# A minibinder for an ArnR1-like winged helix-turn-helix protein

One phenylalanine defines this site. Its ring sits on a target helix, with a tyrosine and several lysines nearby, and the binder's first helix gathers nonpolar side chains around it. The target is an ArnR1-like winged helix-turn-helix domain-containing protein from a Candidatus Bathyarchaeota archaeon, and the sequence here may be just one domain of it.

Target sequence: MAFERKFQLVKAVLLKLEKKPMRWTPLLKAMIQECGSPPRLYYTLKFLEKNGFAEKILIKDKPHWNITPKGRELLKALLFDAKN

We start from a 77-residue minibinder that meets the target with two helices.

Starting binder: MEEEEEEEDAELALAIIELMTAVYRALKNILKRIEKNPGDDPKTTKELAKLIREFVKELKKQIEKELSKLKKAEKKK

This is the structural model for those sequences.
């Protein structure tokens, strides 16, 4: 229920970042239908950052959200459920 | 200055705890399903289960740590 929606949002954000590092505005635009509001996306990104699943990196001096190797391992685990 | 933001961002702290809890619960459920039905590649599934157990341990510790921070911040008001 509430935890299921939060879990699905975490998985969806990691899937977006798996493809490429993303700045806030393009990421919000891609995620708004799933997160429903900017604060929900922001909280999800801060959760990922605090636990080492995502990080901010600078590309051409602009901060981008980027999945870490630890985040890729988490995503691998979360995707297992979808196939089995 | 930024070292004090955790006390001022109680909504952020609570949201992070709820997200950690959601992922923790999802991983525990995935682990149970792996142990019941390892599938066609049990060697790879066993390695995945080991990874999931490590994440579950880490998230549990972080949830407890963040809850402790909230209790301290509440008392300092």
């Amino acid at each position: 229920m509430a935890f299921e929606r939060k879990f699905q949002l975490v998985k969806a954000v990691l899937l977006k970042l798996e493809k490429k590092p993303m700045r806030w505005t393009p990421l919000l635009k891609a995620m708004i239908q799933e997160c429903g509001s900017p604060p929900r996306l922001y909280y999800t990104l801060k959760f990922l950052e605090k636990n080492g699943f995502a990080e901010k990196i600078l590309i051409k001096d602009k901060p981008h959200w980027n999945i870490t190797p630890k985040g890729r391992e988490l995503l691998k685990a979360l995707l297992f459920d979808a196939k089995n | 200055m930024e070292e004090e933001e955790e006390e001022e961002d109680a909504e952020l702290a609570l949201a992070i705890i709820e997200l950690m809890t959601a992922v923790y619960r999802a991983l525990k459920n995935i682990l149970k399903r792996i142990e019941k039905n390892p599938g066609d590649d049990p060697k790879t599934t066993k390695e995945l289960a080991k990874l999931i157990r490590e994440f579950v341990k880490e998230l549990k510790k972080q949830i407890e740590k963040e809850l402790s921070k909230l209790k301290k911040a509440e008392k300092k008001k």

Every structure and binding effect here is computed, and only experiments could confirm them. Each step makes one substitution in the current lead, the best design so far, which at first is the starting binder.

## Ala15 to Glu

Does changing the binder's Ala15 to Glu reduce its affinity for the target? No, predicted affinity stays about where it was.

Ala15, in the first helix, rests against the target's Tyr43. Glutamate keeps that contact and adds salt bridges to the target's Lys6 and Arg40. Why no gain? Perhaps the attraction only repays the cost of drawing charged groups away from water and restraining flexible side chains. The current lead keeps Ala15.

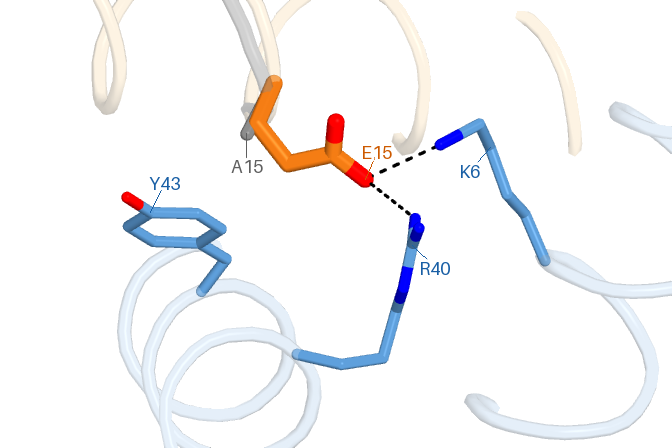
Ala15 to Glu, with the old side chain in gray, the new one in orange and the target's Lys6, Arg40 and Tyr43 in blue. Here and below, any dashes link polar atoms that lie close in one sampled model; some don't hold up in repeat predictions, and the text doesn't count them.

## Ile16 to Met

Compare the Ile16 to Met variant with the current lead: which binds more tightly? The current lead does, according to the prediction.

Ile16, also in the first helix, lies against the target's Lys46, Lys50 and Phe47, the phenylalanine we began with. Methionine reaches the same residues, but the binder's Glu66 no longer nestles against Lys50. A compact, branched isoleucine may hold this patch in better order than a flexible methionine can. Ile16 stays.

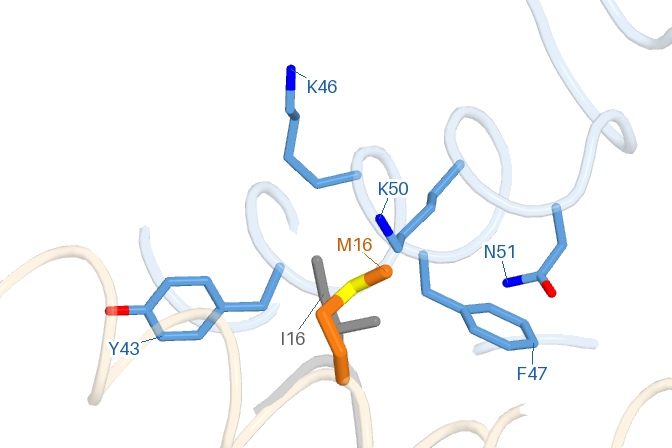
Ile16 to Met, with the target's Tyr43, Lys46, Phe47, Lys50 and Asn51.

## Glu58 to Lys

Does Glu58 to Lys impair binding? Yes, predicted binding is severely impaired.

From the binder's second helix, Glu58 forms a salt bridge with the target's Lys70. Lysine finds no lasting partner on the target. Reversing the charge both removes an attraction and puts a positive group in the neighborhood of another, and this step alone cannot tell us which matters more. We keep Glu58.

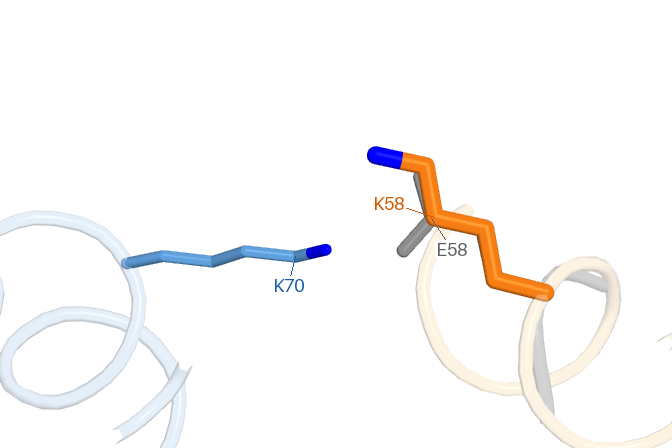
Glu58 to Lys, with the target's Lys70.

## Glu6 to Ser

Imagine a binder that differs from the current lead only by Glu6 to Ser. How would its affinity compare? It is predicted to be roughly unchanged.

Glu6 belongs to the acidic stretch at the start of the first helix and only grazes the target's Lys50. The shorter, neutral serine makes no consistent contact. So marginal an encounter probably contributes little, and the current lead stands.

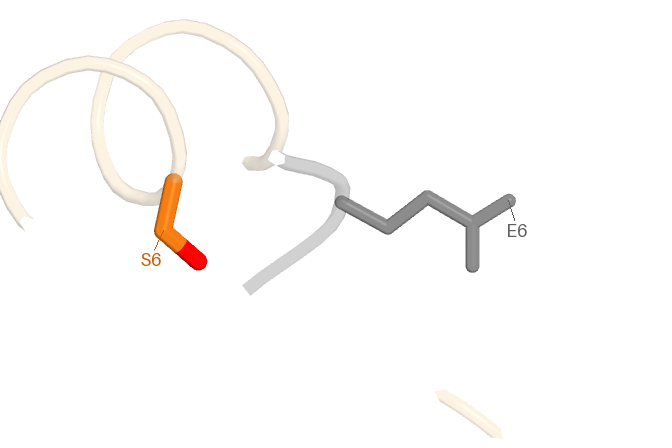
Glu6 to Ser, with the old binder laid onto the new pose and no target residue near enough to draw.

## Phe55 to Arg

Is binding lost with Phe55 to Arg? Yes, predicted binding declines steeply.

Phe55, in the second helix, settles among the target's Phe53, Lys70, Glu73 and Leu74. An aromatic ring suits such a place, since lysine and glutamate have nonpolar stems that can help line a pocket. With arginine, the binder cannot be placed reliably on the target, so we have no new contacts to read. Losing the ring and bringing a positive charge up to Lys70 are both likely costs. Phe55 is retained.

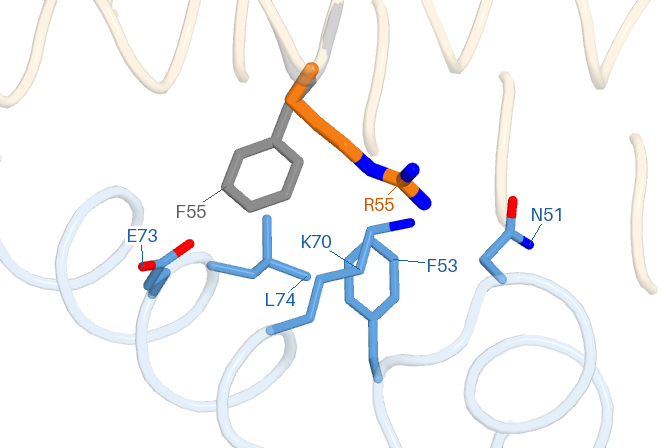
Phe55 to Arg, with the variant laid onto the earlier design's pose beside the target's Asn51, Phe53, Lys70, Glu73 and Leu74.

## Leu12 to Gln

Does Leu12 to Gln reduce the binder's affinity? Yes, it lowers the computed affinity.

Leu12, in the first helix, spans the target's Tyr43 and Lys46. Glutamine holds on to Tyr43 alone, and one turn along the helix, the binder's Ile16 loses touch with Lys50. A polar amide seems to be a poorer cover than leucine for an aromatic ring and a lysine stem. Leu12 remains.

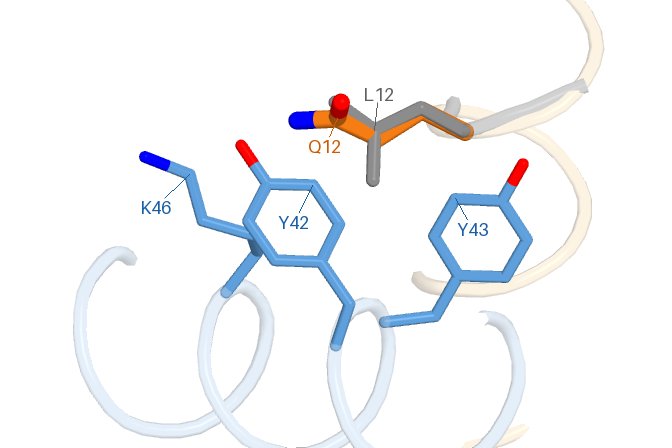
Leu12 to Gln, with the target's Tyr42, Tyr43 and Lys46.

## Leu51 to Glu

Which binds more tightly, the Leu51 to Glu variant or the current lead? The prediction favors the current lead.

The binder's Leu51, in the second helix, leans on the target's Glu73. Glutamate replaces that snug contact with a negative charge close to another negative charge, and repulsion plausibly adds to the cost of losing the leucine. The substitution is set aside.

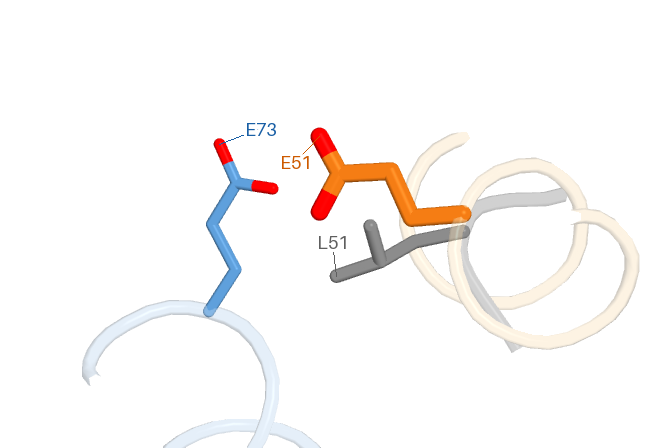
Leu51 to Glu, with the target's Glu73.

## Thr45 to His

Does Thr45 to His impair binding? No, modelled binding is left intact, at about the same strength.

Thr45, in the second helix, has no regular contact with the target in the current lead. Histidine reaches Phe80 in a target loop, and the binder's Arg33 now also rests against the target's Asp81. These additions lie at the edge of the site, where they apparently count for little. The current lead keeps Thr45.

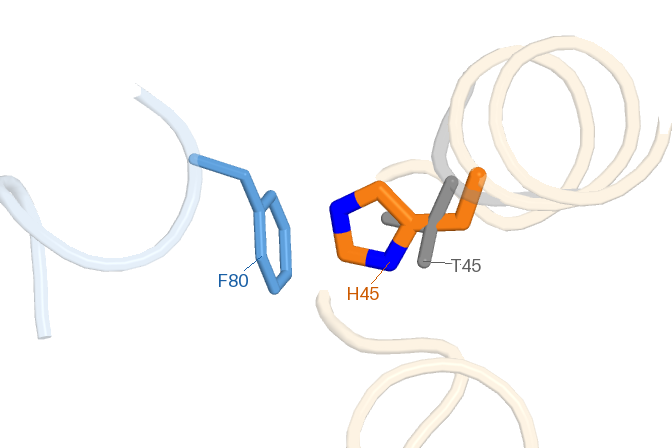
Thr45 to His, with the target's Phe80.

## Met20 to Glu

Suppose the only difference is Met20 to Glu. How would affinity compare? It is predicted to be higher than the current lead's.

Met20, in the first helix, touches the target's Phe47 and Asn51. Glutamate keeps both contacts and adds a hydrogen bond to Asn51. Elsewhere, the binder's Lys69 no longer sits close to the like charge of the target's Lys50.

Why would a charged residue work beside a phenylalanine? This position straddles a nonpolar surface and a polar one, so glutamate can plausibly lay its stem against the ring while its carboxylate meets the asparagine. The hydrogen bond and the eased repulsion may both help. This variant becomes the current lead, and Glu20 is carried forward.

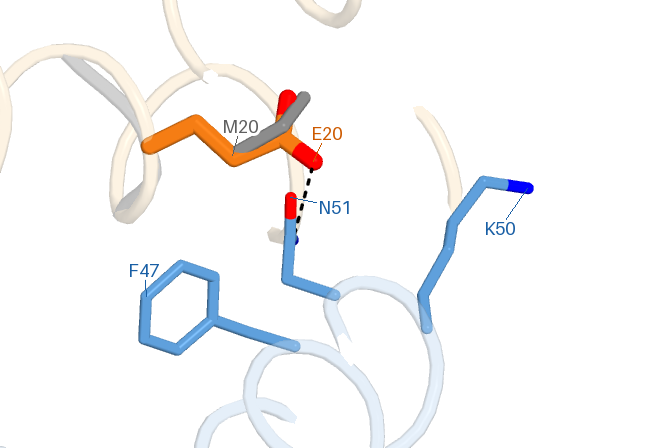
Met20 to Glu, with the target's Phe47, Lys50 and Asn51.

## Phe55 to Pro

Is binding lost with Phe55 to Pro? Yes, it declines in the model.

Proline keeps no dependable hold on the target's Phe53, Lys70, Glu73 or Leu74, and the binder's Leu27 parts from the target's Leu78. Proline also lacks the backbone hydrogen that a helix needs for its regular hydrogen bonds, so it may distort the second helix. What arginine and proline share is the absence of the aromatic ring, which suggests that filling this pocket matters. Phe55 stays.

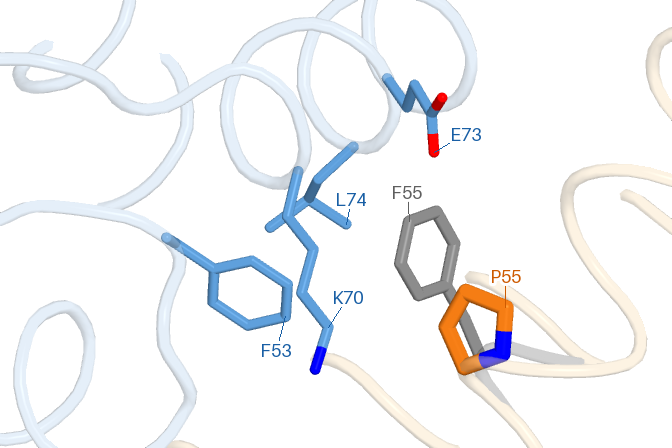
Phe55 to Pro, with the target's Phe53, Lys70, Glu73 and Leu74.

## Glu58 to Met

Does Glu58 to Met reduce affinity? No, the computed affinity is much the same.

Methionine gives up the salt bridge to the target's Lys70 and instead lies along Asn51, Phe53 and Lys70. Now recall lysine at this position. The salt bridge looks replaceable, provided something useful takes its place, whereas lysine brought an unfavorable charge and no compensating contact. With nothing gained, the current lead keeps Glu58.

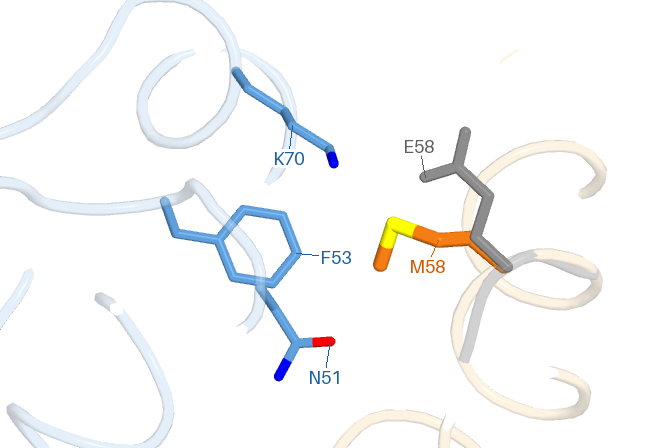
Glu58 to Met, with the target's Asn51, Phe53 and Lys70.

## Val23 to Ile

Set the Val23 to Ile variant beside the current lead: which binds more tightly? Neither; they look equivalent in the prediction.

Val23, in the first helix, meets the target's Val10 and Phe47. Isoleucine, larger by one carbon, keeps these and also reaches Phe7. The hydrophobic center of the site seems to have room for either branched side chain, without rewarding the extra bulk. Val23 is kept.

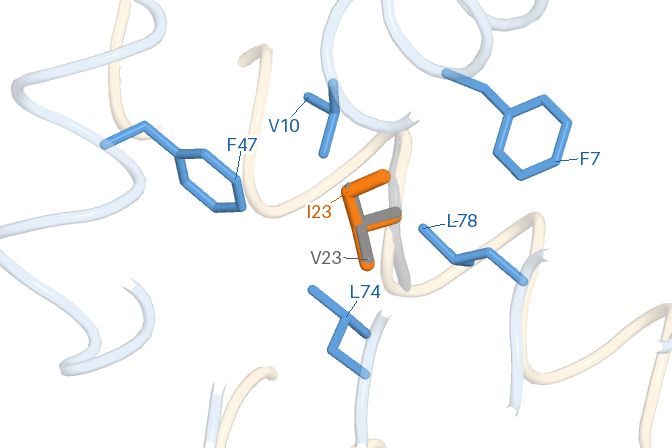
Val23 to Ile, with the target's Phe7, Val10, Phe47, Leu74 and Leu78.

## Leu51 to Tyr

Does Leu51 to Tyr impair binding? Yes, binding is predicted to suffer.

Tyrosine still lies against the target's Glu73, but the binder's Leu27 loses its contact with the target's Leu78. The bulky ring may shift how the binder sits. Since a neutral replacement fares poorly here, as the acidic one did, charge cannot be the whole story, and leucine's size and nonpolar shape probably matter too. Leu51 remains.

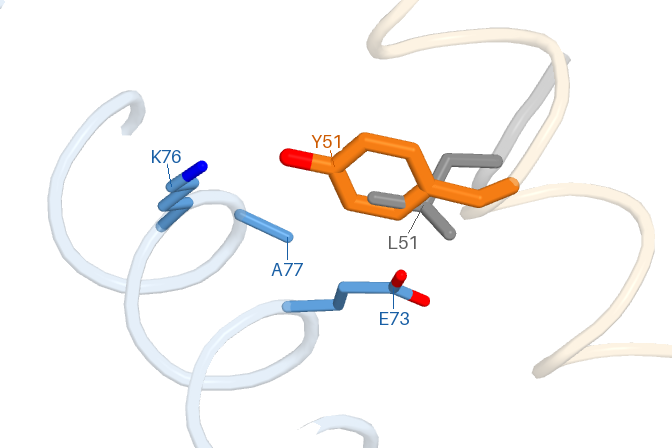
Leu51 to Tyr, with the target's Glu73, Lys76 and Ala77.

## Leu19 to Lys

Picture the current lead with just Leu19 to Lys. How would its affinity compare? It is expected to be far lower.

Leu19, in the first helix, tucks among the target's Lys6, Tyr43 and Phe47. With lysine there, no trustworthy arrangement of the complex emerges. The likely trouble is a positive charge forced between aromatic rings and next to Lys6. Notice that binder position 20, at the polar border of Phe47, accepts a charged residue, while this apparently more enclosed neighbor rejects lysine. We keep Leu19.

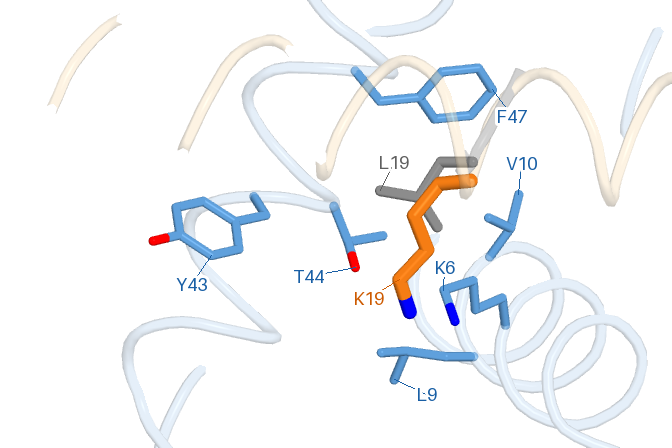
Leu19 to Lys, with the variant laid onto the earlier design's pose beside the target's Lys6, Leu9, Val10, Tyr43, Thr44 and Phe47.

## Glu11 to Asp

Is binding lost with Glu11 to Asp? No, predicted binding is preserved at a similar level.

Glu11, in the first helix, just brushes the target's Tyr43, and the shorter aspartate does likewise. The charge is the same and the contact is slight either way, so there is probably little to win or lose. The current lead is unchanged.

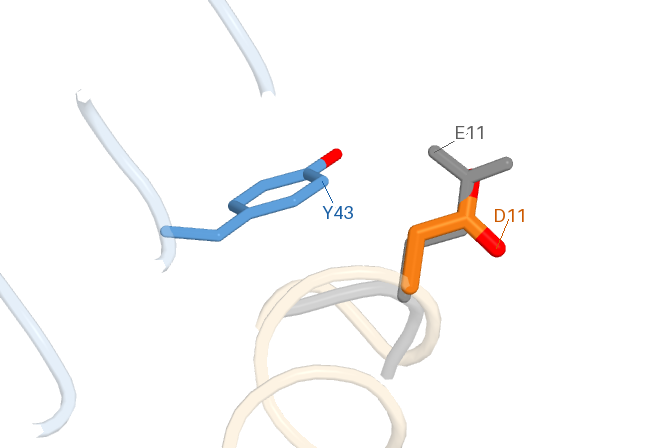
Glu11 to Asp, with the target's Tyr43.

## Ile34 to Val

Does Ile34 to Val reduce affinity? No, it leaves the modelled affinity essentially as it is.

Ile34, near the end of the first helix, touches Phe80 in the target's loop. Valine is one carbon smaller and still reaches the ring, which suggests that a modest nonpolar side chain is enough. The current lead keeps Ile34.

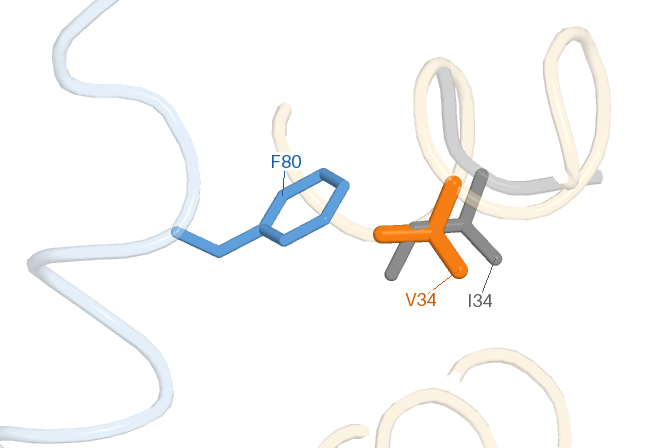
Ile34 to Val, with the target's Phe80.

## Leu48 to Met

Compare the Leu48 to Met variant with the current lead: which binds more tightly? The variant does, by the prediction.

Leu48, in the second helix, covers the target's Ala77 and Phe80. Methionine keeps both and extends to Lys76, while the binder's Arg33 loses its salt bridge with the target's Asp81. The longer, unbranched side chain may follow this surface closely enough to outweigh that loss. Contrast binder position 16, where methionine reached nothing new and predicted binding fell. Met48 is carried forward.

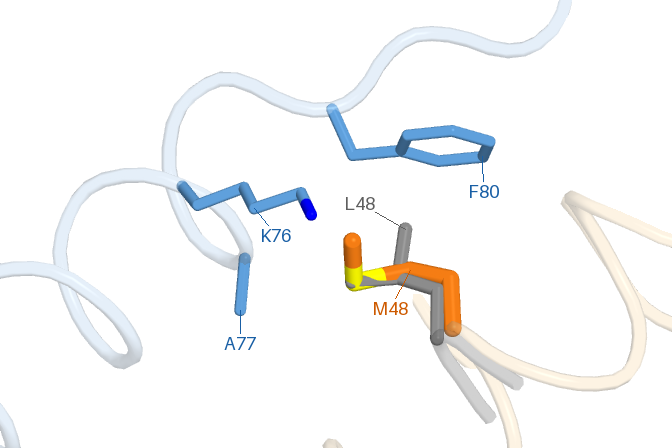
Leu48 to Met, with the target's Lys76, Ala77 and Phe80.

## The resulting design

The best design overall combines Met20 to Glu with Leu48 to Met. It is predicted to bind better than the starting binder, and its interface is modelled with confidence.

Final binder: MEEEEEEEDAELALAIIELETAVYRALKNILKRIEKNPGDDPKTTKEMAKLIREFVKELKKQIEKELSKLKKAEKKK

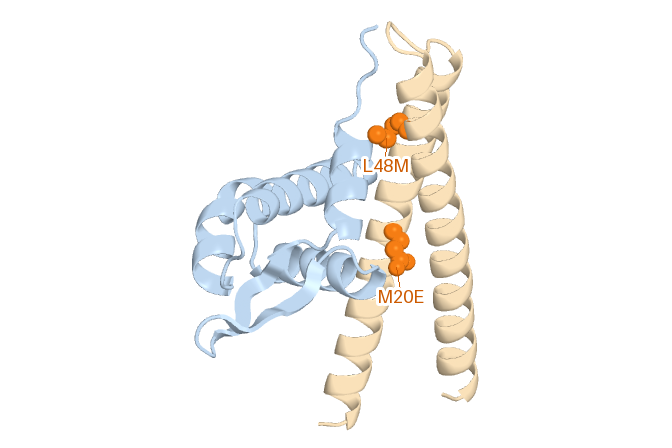
The whole final complex, with the target in pale blue, the binder in pale orange and the side chains that differ from the start as orange spheres.

## What this target wants from a binder

So what do the predictions favor? First, hydrophobic anchors on both binder helices: Leu19 among the target's Lys6, Tyr43 and Phe47, and the ring of Phe55 among Phe53, Lys70, Glu73 and Leu74. Around them, they prefer the binder's Leu12, Ile16 and Leu51 to every replacement tried, and they accept valine or isoleucine at positions 23 and 34.

At the borders, they favor glutamate at binder position 20, hydrogen bonded to the target's Asn51, and methionine at 48, stretching across the target's Lys76, Ala77 and Phe80. Binder position 58 takes glutamate or methionine, and its salt bridge to Lys70 is not among the final model's contacts. Positions 6, 11, 15 and 45 are indifferent to the substitutions tried, even those that add contacts.

The predictions argue most strongly against positive charge at binder positions 19, 55 and 58, each near a target lysine. They also disfavor proline at 55, glutamine at 12, methionine at 16, and either an acid or a bulky ring at 51.